# Side-chain swaps in a nanobody against an Rv0428c-like SH3 domain

The target was the histone acetyltransferase Rv0428c-like SH3 domain-containing protein from Micromonosporaceae, possibly a single domain of it.

Target sequence: MLGPQDVGHRVVVRRVVGVRDNRPLLTDALGTLTSITPTDLTIRTEAGQLTIARRSVVAAKRVPPPPQRRPGRG

Starting nanobody, numbered sequentially along the chain: QVQLVETGGGLVQAGGSLRLSCAASGRTSSLILTAWFRQAPGTEREFVALISRNGNAFYADSVKGRFVISRDNDKNMAYLQMNSLKSEDTAIYYCGAQDDGGFLIDDSGIQLDYWGQGTQVTVSS

The predicted pose of the binder on its target:
Amino acid sequence: MLGPQDVGHRVVVRRVVGVRDNRPLLTDALGTLTSITPTDLTIRTEAGQLTIARRSVVAAKRVPPPPQRRPGRG
Amino acid sequence: QVQLVETGGGLVQAGGSLRLSCAASGRTSSLILTAWFRQAPGTEREFVALISRNGNAFYADSVKGRFVISRDNDKNMAYLQMNSLKSEDTAIYYCGAQDDGGFLIDDSGIQLDYWGQGTQVTVSS
């Protein structure tokens, strides 16, 4: 599970976002871990900042940086 | 490879209690969650409860406040304590487990990698 040493690293967090139609809804959030407290963690994603209740989390881990495309020159 | 075996099913009167067990064997260290589903005749299999490896628990609305899921990591066991049982709880109860292999980014439900064979729970009025 993630801890303070993971802040600043790219992570993936699988969480329960709801229970609907007799099934749980799970999603993965991918981004940089920006903060962690006993109750919450915050991830900077491509879509913006996301705060996740730690009680909703079922799995989390560091992941490697995204693969870089071969550059088109920039 | 992981194998799951449910025990603890049986016949119980309405208002009573029953505890189901799910024993996991094999390469269990990669499991990230265990879940209970149930299926009554003529219905779809429906979610009951899940518990993450770290103990975060989630419940279907129909069982909240009556059922408690728990786990014992040292014994590779998950438990479903079912209290205040009702006739509509009658079903075959299945445990399932999810491996940590590959995360899903968008999933409208849960996909379990392993399933047990089920145990019958019958609640009489």
């Amino acid at each position: 599970m993630l801890g303070p040493q993971d802040v600043g690293h790219r992570v993936v967090v699988r969480r329960v976002v709801g229970v609907r139609d007799n099934r749980p809804l799970l999603t993965d959030a991918l981004g940089t871990l920006t903060s962690i407290t006993p109750t919450d963690l915050t991830i900077r994603t491509e879509a913006g900042q996301l705060t996740i209740a730690r009680r909703s989390v079922v799995a989390a881990k560091r992941v490697p940086p995204p693969p870089q495309r071969r550059p088109g020159r920039g | 490879q992981v194998q799951l075996v449910e025990t603890g099913g049986g016949l119980v009167q309405a208002g009573g209690s029953l505890r189901l067990s799910c024993a996991a064997s094999g390469r269990t260290s990669s499991l990230i969650l265990t879940a209970w589903f149930r299926q009554a005749p003529g219905t779809e299999r429906e979610f009951v409860a899940l518990i993450s490896r770290n103990g975060n628990a989630f419940y279907a609305d129909s069982v909240k406040g009556r059922f408690v899921i728990s786990r014992d990591n040292d014994k590779n066991m998950a438990y479903l304590q079912m209290n205040s049982l009702k006739s509509e709880d009658t079903a075959i109860y299945y445990c399932g487990a999810q491996d940590d292999g590959g995360f899903l980014i968008d999933d409208s439900g849960i996909q379990l990698d392993y399933w047990g064979q089920g145990t019958q729970v019958t609640v009489s009025s």

Every structure and binding outcome described here was computed, and none was measured experimentally.

## 1. I32D/Q98W

In the starting binder, the initial baseline, Ile32 of CDR1 rested against target Ala59, and Gln98 of CDR3 hydrogen-bonded to target Arg14. When I32D/Q98W was applied, predicted binding weakened sharply, and the candidate was dropped. No reliable pose emerged. Either a charge beside a nonpolar residue or a bulky ring replacing the amide could have been responsible.

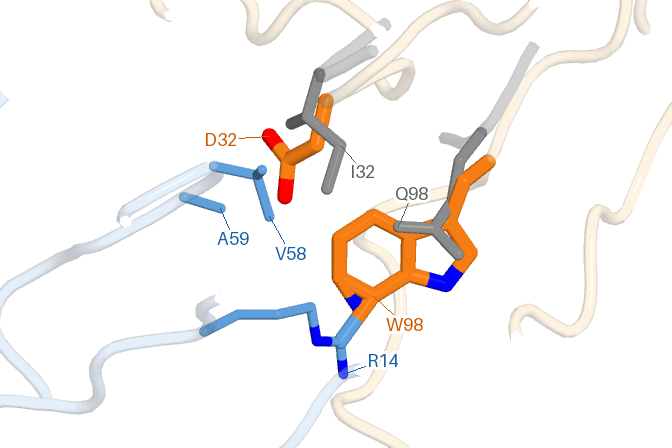
I32D/Q98W near target Arg14, Val58 and Ala59, with old side chains gray, new ones orange and target residues blue. Dashes in these pictures mark polar contacts in a single prediction; some don't hold up in repeat predictions, and the text doesn't count them.

## 2. S52A

Ser52 of CDR2 lay against target Val58. With S52A, predicted binding improved, and this candidate became the baseline. Alanine kept the contact, while binder Asn54 gained a hydrogen bond to the target's Val57 backbone and binder Asp100 a salt bridge to target Lys61. A methyl group probably suited the nonpolar valine better than a hydroxyl had.

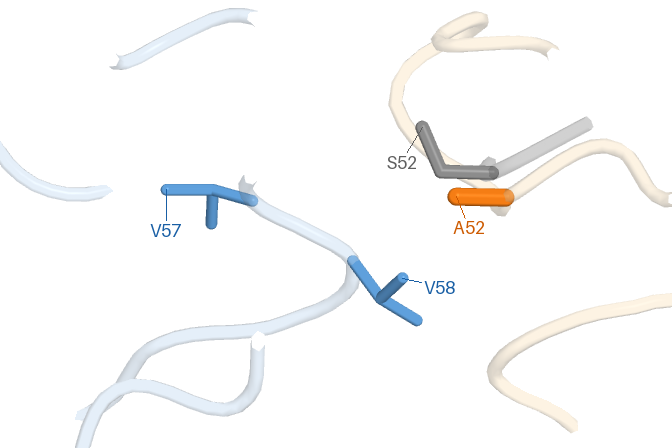
S52A beside target Val57 and Val58.

## 3. A52V/L104I

Binder Ala52 touched target Val58, while Leu104 of CDR3 packed against target Arg14 and hydrogen-bonded through its backbone to target Asp28. Carrying A52V/L104I, the nanobody was predicted to bind far more weakly, so the baseline stood. The complex could not be modelled confidently. Both swaps introduced branching next to the backbone, which may have caused crowding at either site.

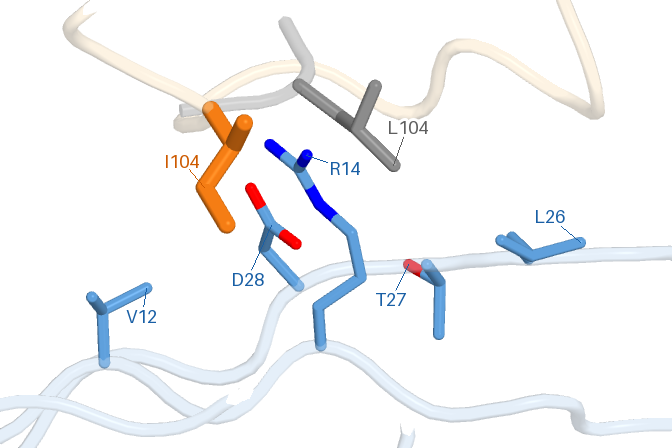
L104I, laid onto the earlier design's pose, near target Arg14, Leu26 and Asp28.

## 4. L104D/D106R

Binder Leu104 met target Arg14 and Asp28, whereas Asp106 had no consistent partner. When L104D/D106R was applied, predicted binding remained about the same, and neither swap was kept. Binder Asp104 retained the backbone bond but lost the packing, and Arg106 brought a like charge near target Arg14. New packing between binder Ile105 and target Asp28 may have compensated.

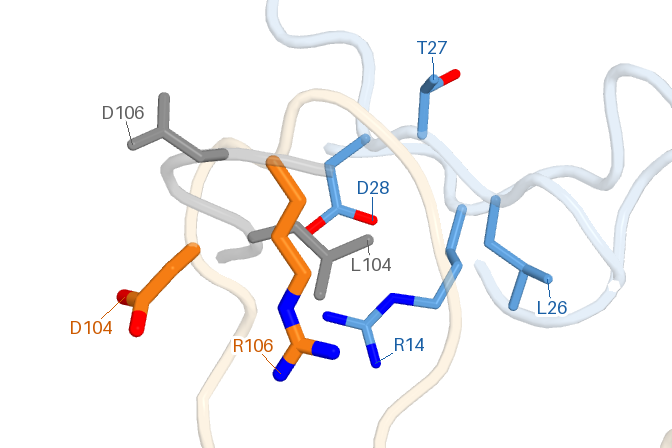
L104D/D106R near target Arg14, Thr27 and Asp28.

## 5. S108R

Ser108 of CDR3 made no lasting contact with the target. With S108R, computed binding held steady, and serine stayed. The arginine only grazed target Arg23, Leu25 and Leu26, apparently too lightly to matter.

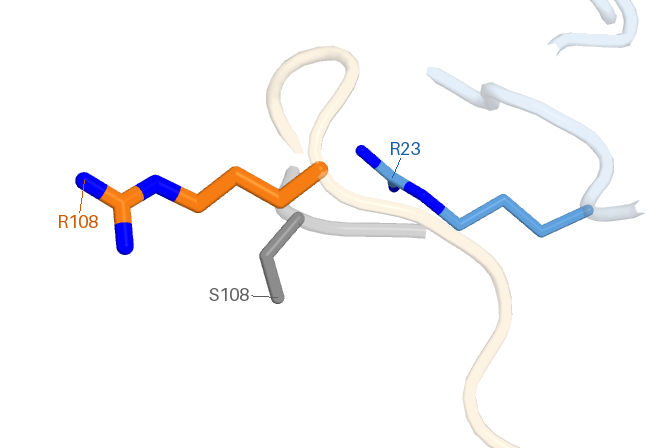
S108R beside target Arg23.

## 6. D99Y

Asp99 of CDR3 only brushed target Arg14. Carrying D99Y, the nanobody was predicted to bind much like the baseline, which was retained. Tyrosine was equally peripheral, although binder Ile32 gained contact with target Val58. Neither charge nor size seemed important here.

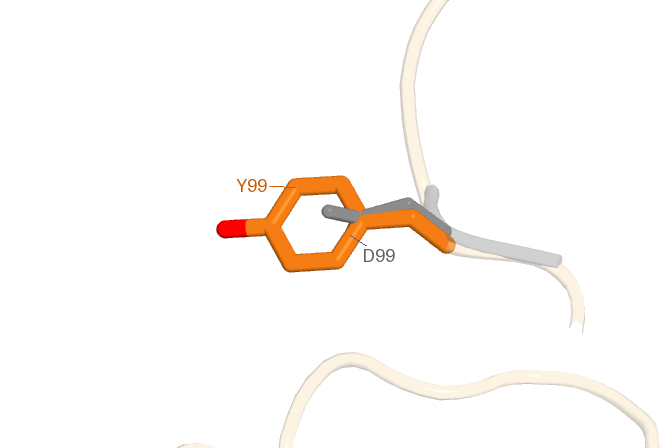
D99Y, with no target residue close enough to draw.

## 7. I110L

Ile110 of CDR3 sat against target Pro24 and Leu26. When I110L was applied, predicted binding strengthened, and the swap entered the baseline. Leucine kept both partners, and binder Arg45 gained a backbone hydrogen bond to target Arg23. Binder Ile32, however, left target Arg14, and framework Phe47 lost target Val19 and Asn22. These exchanges did not clearly explain the gain, but leucine's more distant branch point may have fitted the nonpolar patch better.

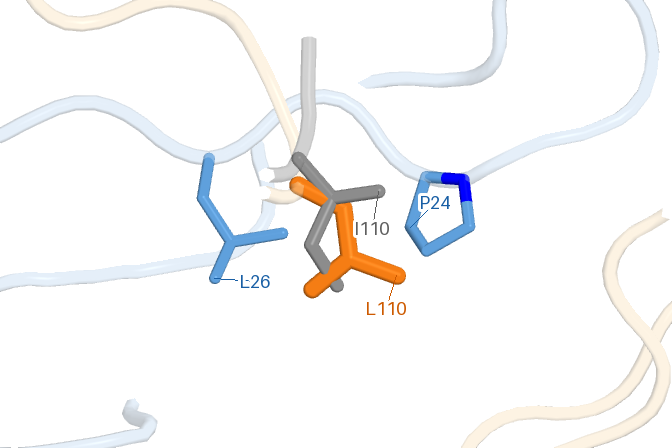
I110L against target Pro24 and Leu26.

## 8. Q98E

Binder Gln98 hydrogen-bonded to target Arg14. With Q98E, predicted binding weakened, and the swap was discarded. Glutamate formed a salt bridge with the arginine, and framework contacts shifted from target Arg23 toward Asn22 and Val19. The ion pair may not have repaid the cost of stripping water from a carboxylate.

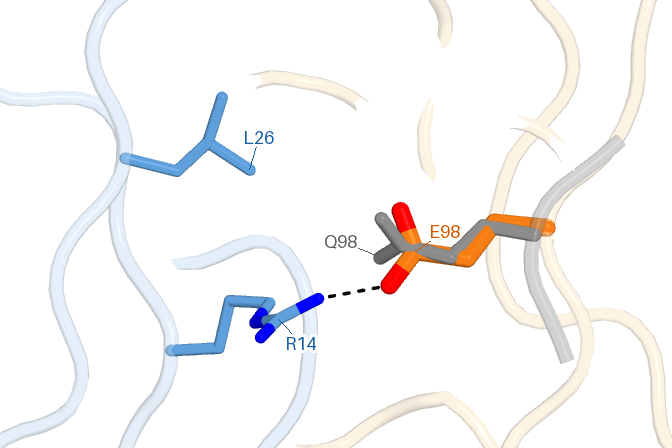
Q98E near target Arg14 and Leu26.

## 9. Q98L

This swap replaced the same glutamine, the partner of target Arg14, with a nonpolar residue. Carrying Q98L, the nanobody was expected to be a far weaker binder, and glutamine stayed. Leucine found no steady contact, and binder Phe103 lost target Ala59 and Lys61. Together with the glutamate result, this suggested that the site preferred an uncharged hydrogen-bonding group.

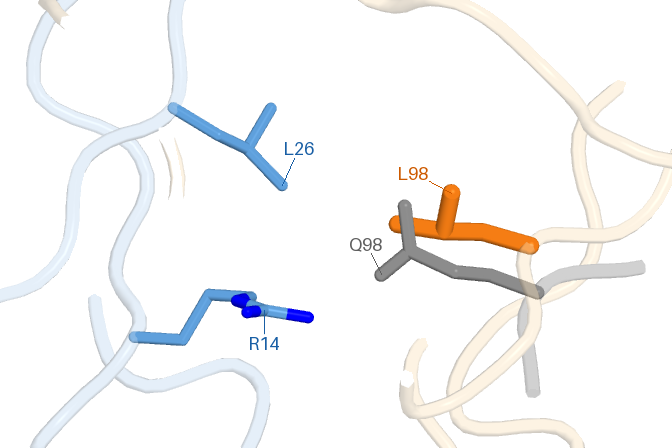
Q98L near target Arg14 and Leu26.

## 10. A52E

Binder Ala52 nestled against target Val58. When A52E was applied, predicted binding fell steeply, and the baseline was unchanged. No credible pose was obtained. A long, charged side chain probably could not fit beside the valine, consistent with the preference for alanine over serine and the result for the pair containing A52V.

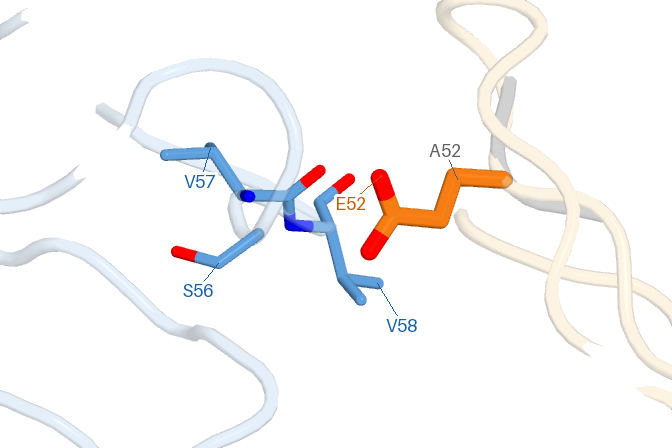
A52E, laid onto the earlier design's pose, near target Ser56, Val57 and Val58.

## 11. G102A

Gly102 of CDR3 made only glancing contact with target Lys61. With G102A, modelled binding held steady, and the swap was not adopted. The binder gained backbone hydrogen bonds from Ala102 to target Arg14 and from Leu110 to target Pro24, while its Phe103 lost target Ala59. The loop seemed to rearrange without net benefit.

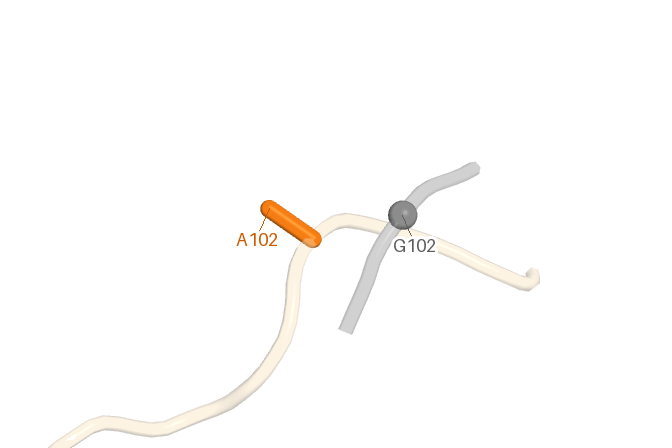
G102A, with the old binder laid onto the new pose and no target residue close enough to draw.

## 12. F58E

Phe58 of CDR2 covered target Val16 and Ser56. Carrying F58E, the nanobody was predicted to bind much more weakly, so phenylalanine remained. Glutamate reached only the valine, and binder Arg45 and Phe47 lost target Arg23. A carboxylate was probably a poor substitute for a broad nonpolar ring on this surface.

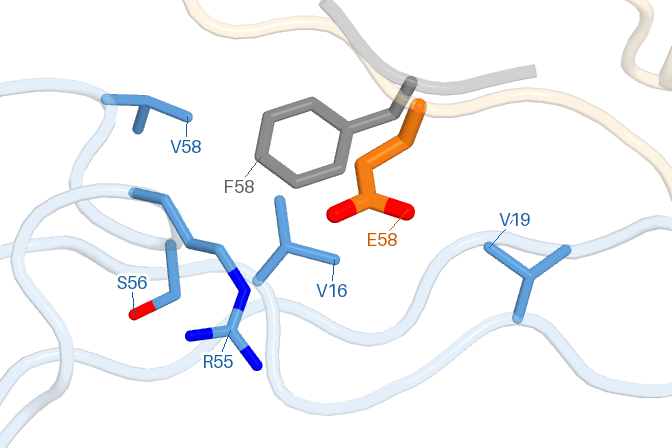
F58E near target Val16, Val19 and Ser56.

## 13. N56W/D107Y

Asn56 of CDR2 hydrogen-bonded to the backbone of target Arg54, Arg55 and Val57 and packed against Arg55. Binder Asp107 skimmed target Leu26, Thr27 and Asp28. When N56W/D107Y was applied, predicted binding weakened greatly, and both swaps were set aside. Tryptophan kept the packing but none of the hydrogen bonds, while tyrosine remained marginal. The lost bonds were a likely cause, though the pair alone could not establish this.

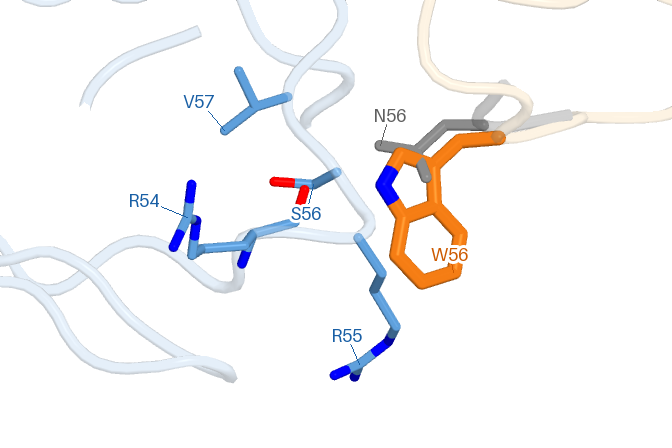
N56W beside target Arg54, Arg55, Ser56 and Val57.

## 14. N56W

Here binder Asn56, with its bonds to the backbone at the end of a short target helix, was replaced alone. With N56W, predicted binding again weakened greatly, so this swap sufficed for a large loss and was rejected. Tryptophan touched target Val16 and Arg55 but bonded only to the latter's backbone. Binder Phe58 moved from target Val16 and Ser56 to Val19 and Pro24. The indole apparently displaced its neighbour without reproducing the compact amide's bonding.

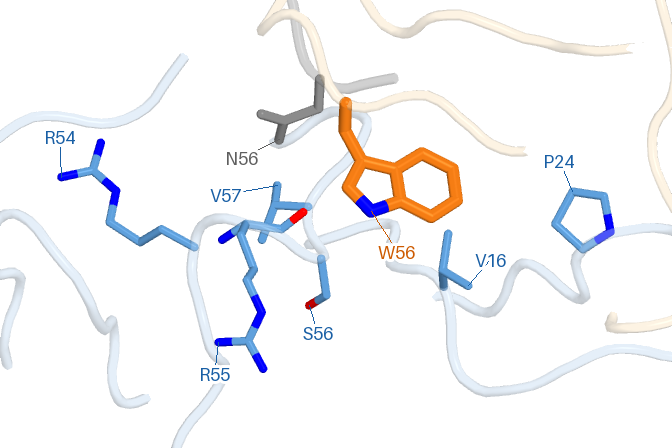
N56W near target Val16, Arg54, Arg55 and Val57.

## 15. G102P/G109P

In CDR3, Gly102 lightly touched target Lys61, and Gly109 lightly touched target Leu26. Carrying G102P/G109P, the nanobody was predicted to be a stronger binder, and it became the baseline. Binder Pro109 packed against target Arg23 and Leu25, whereas Pro102 had no steady partner. Binder Phe103 exchanged packing on target Val12 and Ala59 for a backbone bond to Arg14, and binder Leu104 and Ile105 gained packing. Added contact and a stiffer loop may both have helped, but neither proline was tested alone.

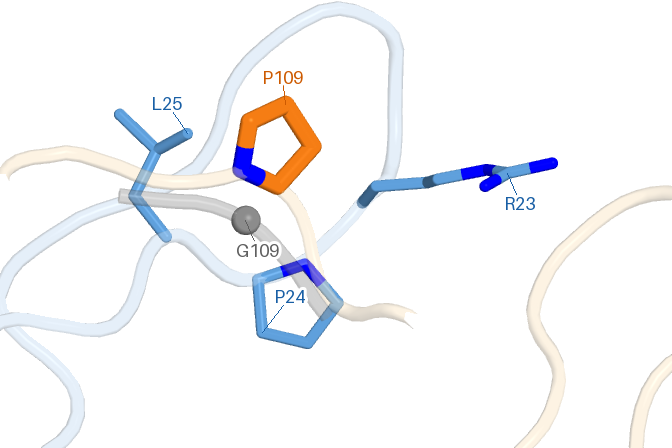
G109P beside target Arg23, Pro24 and Leu25.

## 16. G101A

Gly101 of CDR3 had no stable contact with the target. When G101A was applied, predicted binding was essentially unchanged, and glycine was kept. Alanine also stayed clear of the target, and the backbone bond from binder Phe103 to target Arg14 disappeared, apparently at little cost.

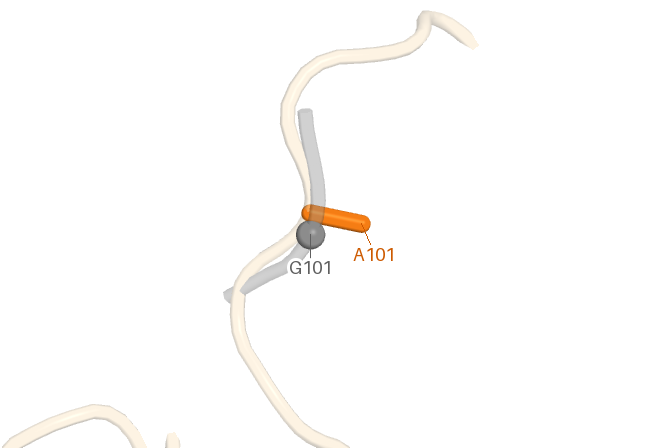
G101A, with no target residue close enough to draw.

## What the predictions favored

The best design carried S52A/G102P/G109P/I110L. Its interface was modelled confidently, and it was predicted to bind far better than the starting nanobody.

Final sequence: QVQLVETGGGLVQAGGSLRLSCAASGRTSSLILTAWFRQAPGTEREFVALIARNGNAFYADSVKGRFVISRDNDKNMAYLQMNSLKSEDTAIYYCGAQDDGPFLIDDSPLQLDYWGQGTQVTVSS

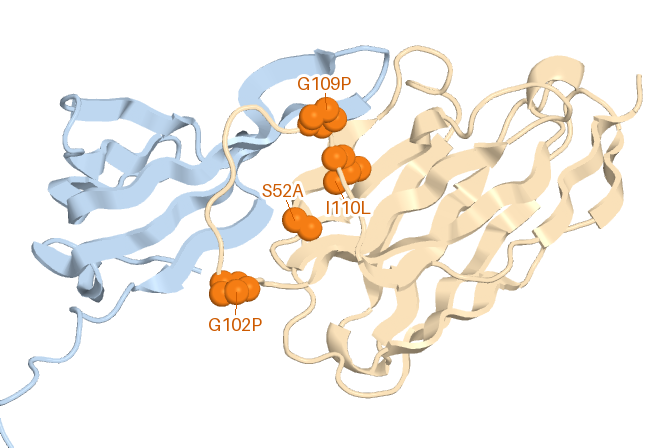
The final complex, with the target pale blue, the binder pale orange and side chains differing from the start as orange spheres.

In CDR2, the predictions favored a small nonpolar alanine at position 52 against target Val58, asparagine at 56 bonding to the backbone of target Arg54, Arg55 and Val57, and an aromatic ring at 58 over target Val16 and Ser56.

In CDR3, they favored a neutral glutamine at 98 facing target Arg14, leucine at 110 against target Pro24 and Leu26, and prolines at 102 and 109 as a pair. The final loop also made backbone hydrogen bonds along target Pro24, Leu26 and Asp28, with salt bridges from binder Asp100 and Asp107 to target Lys61 and Arg20, respectively. Single swaps at binder positions 99, 101 and 108 made little predicted difference.

The models argued against glutamate at binder positions 52 and 58, tryptophan at 56, and either an acidic or a nonpolar replacement at 98. Although the target was rich in arginine, none of the added acidic residues came with a gain in predicted binding, and close nonpolar fit with well-placed hydrogen bonds appeared to matter more.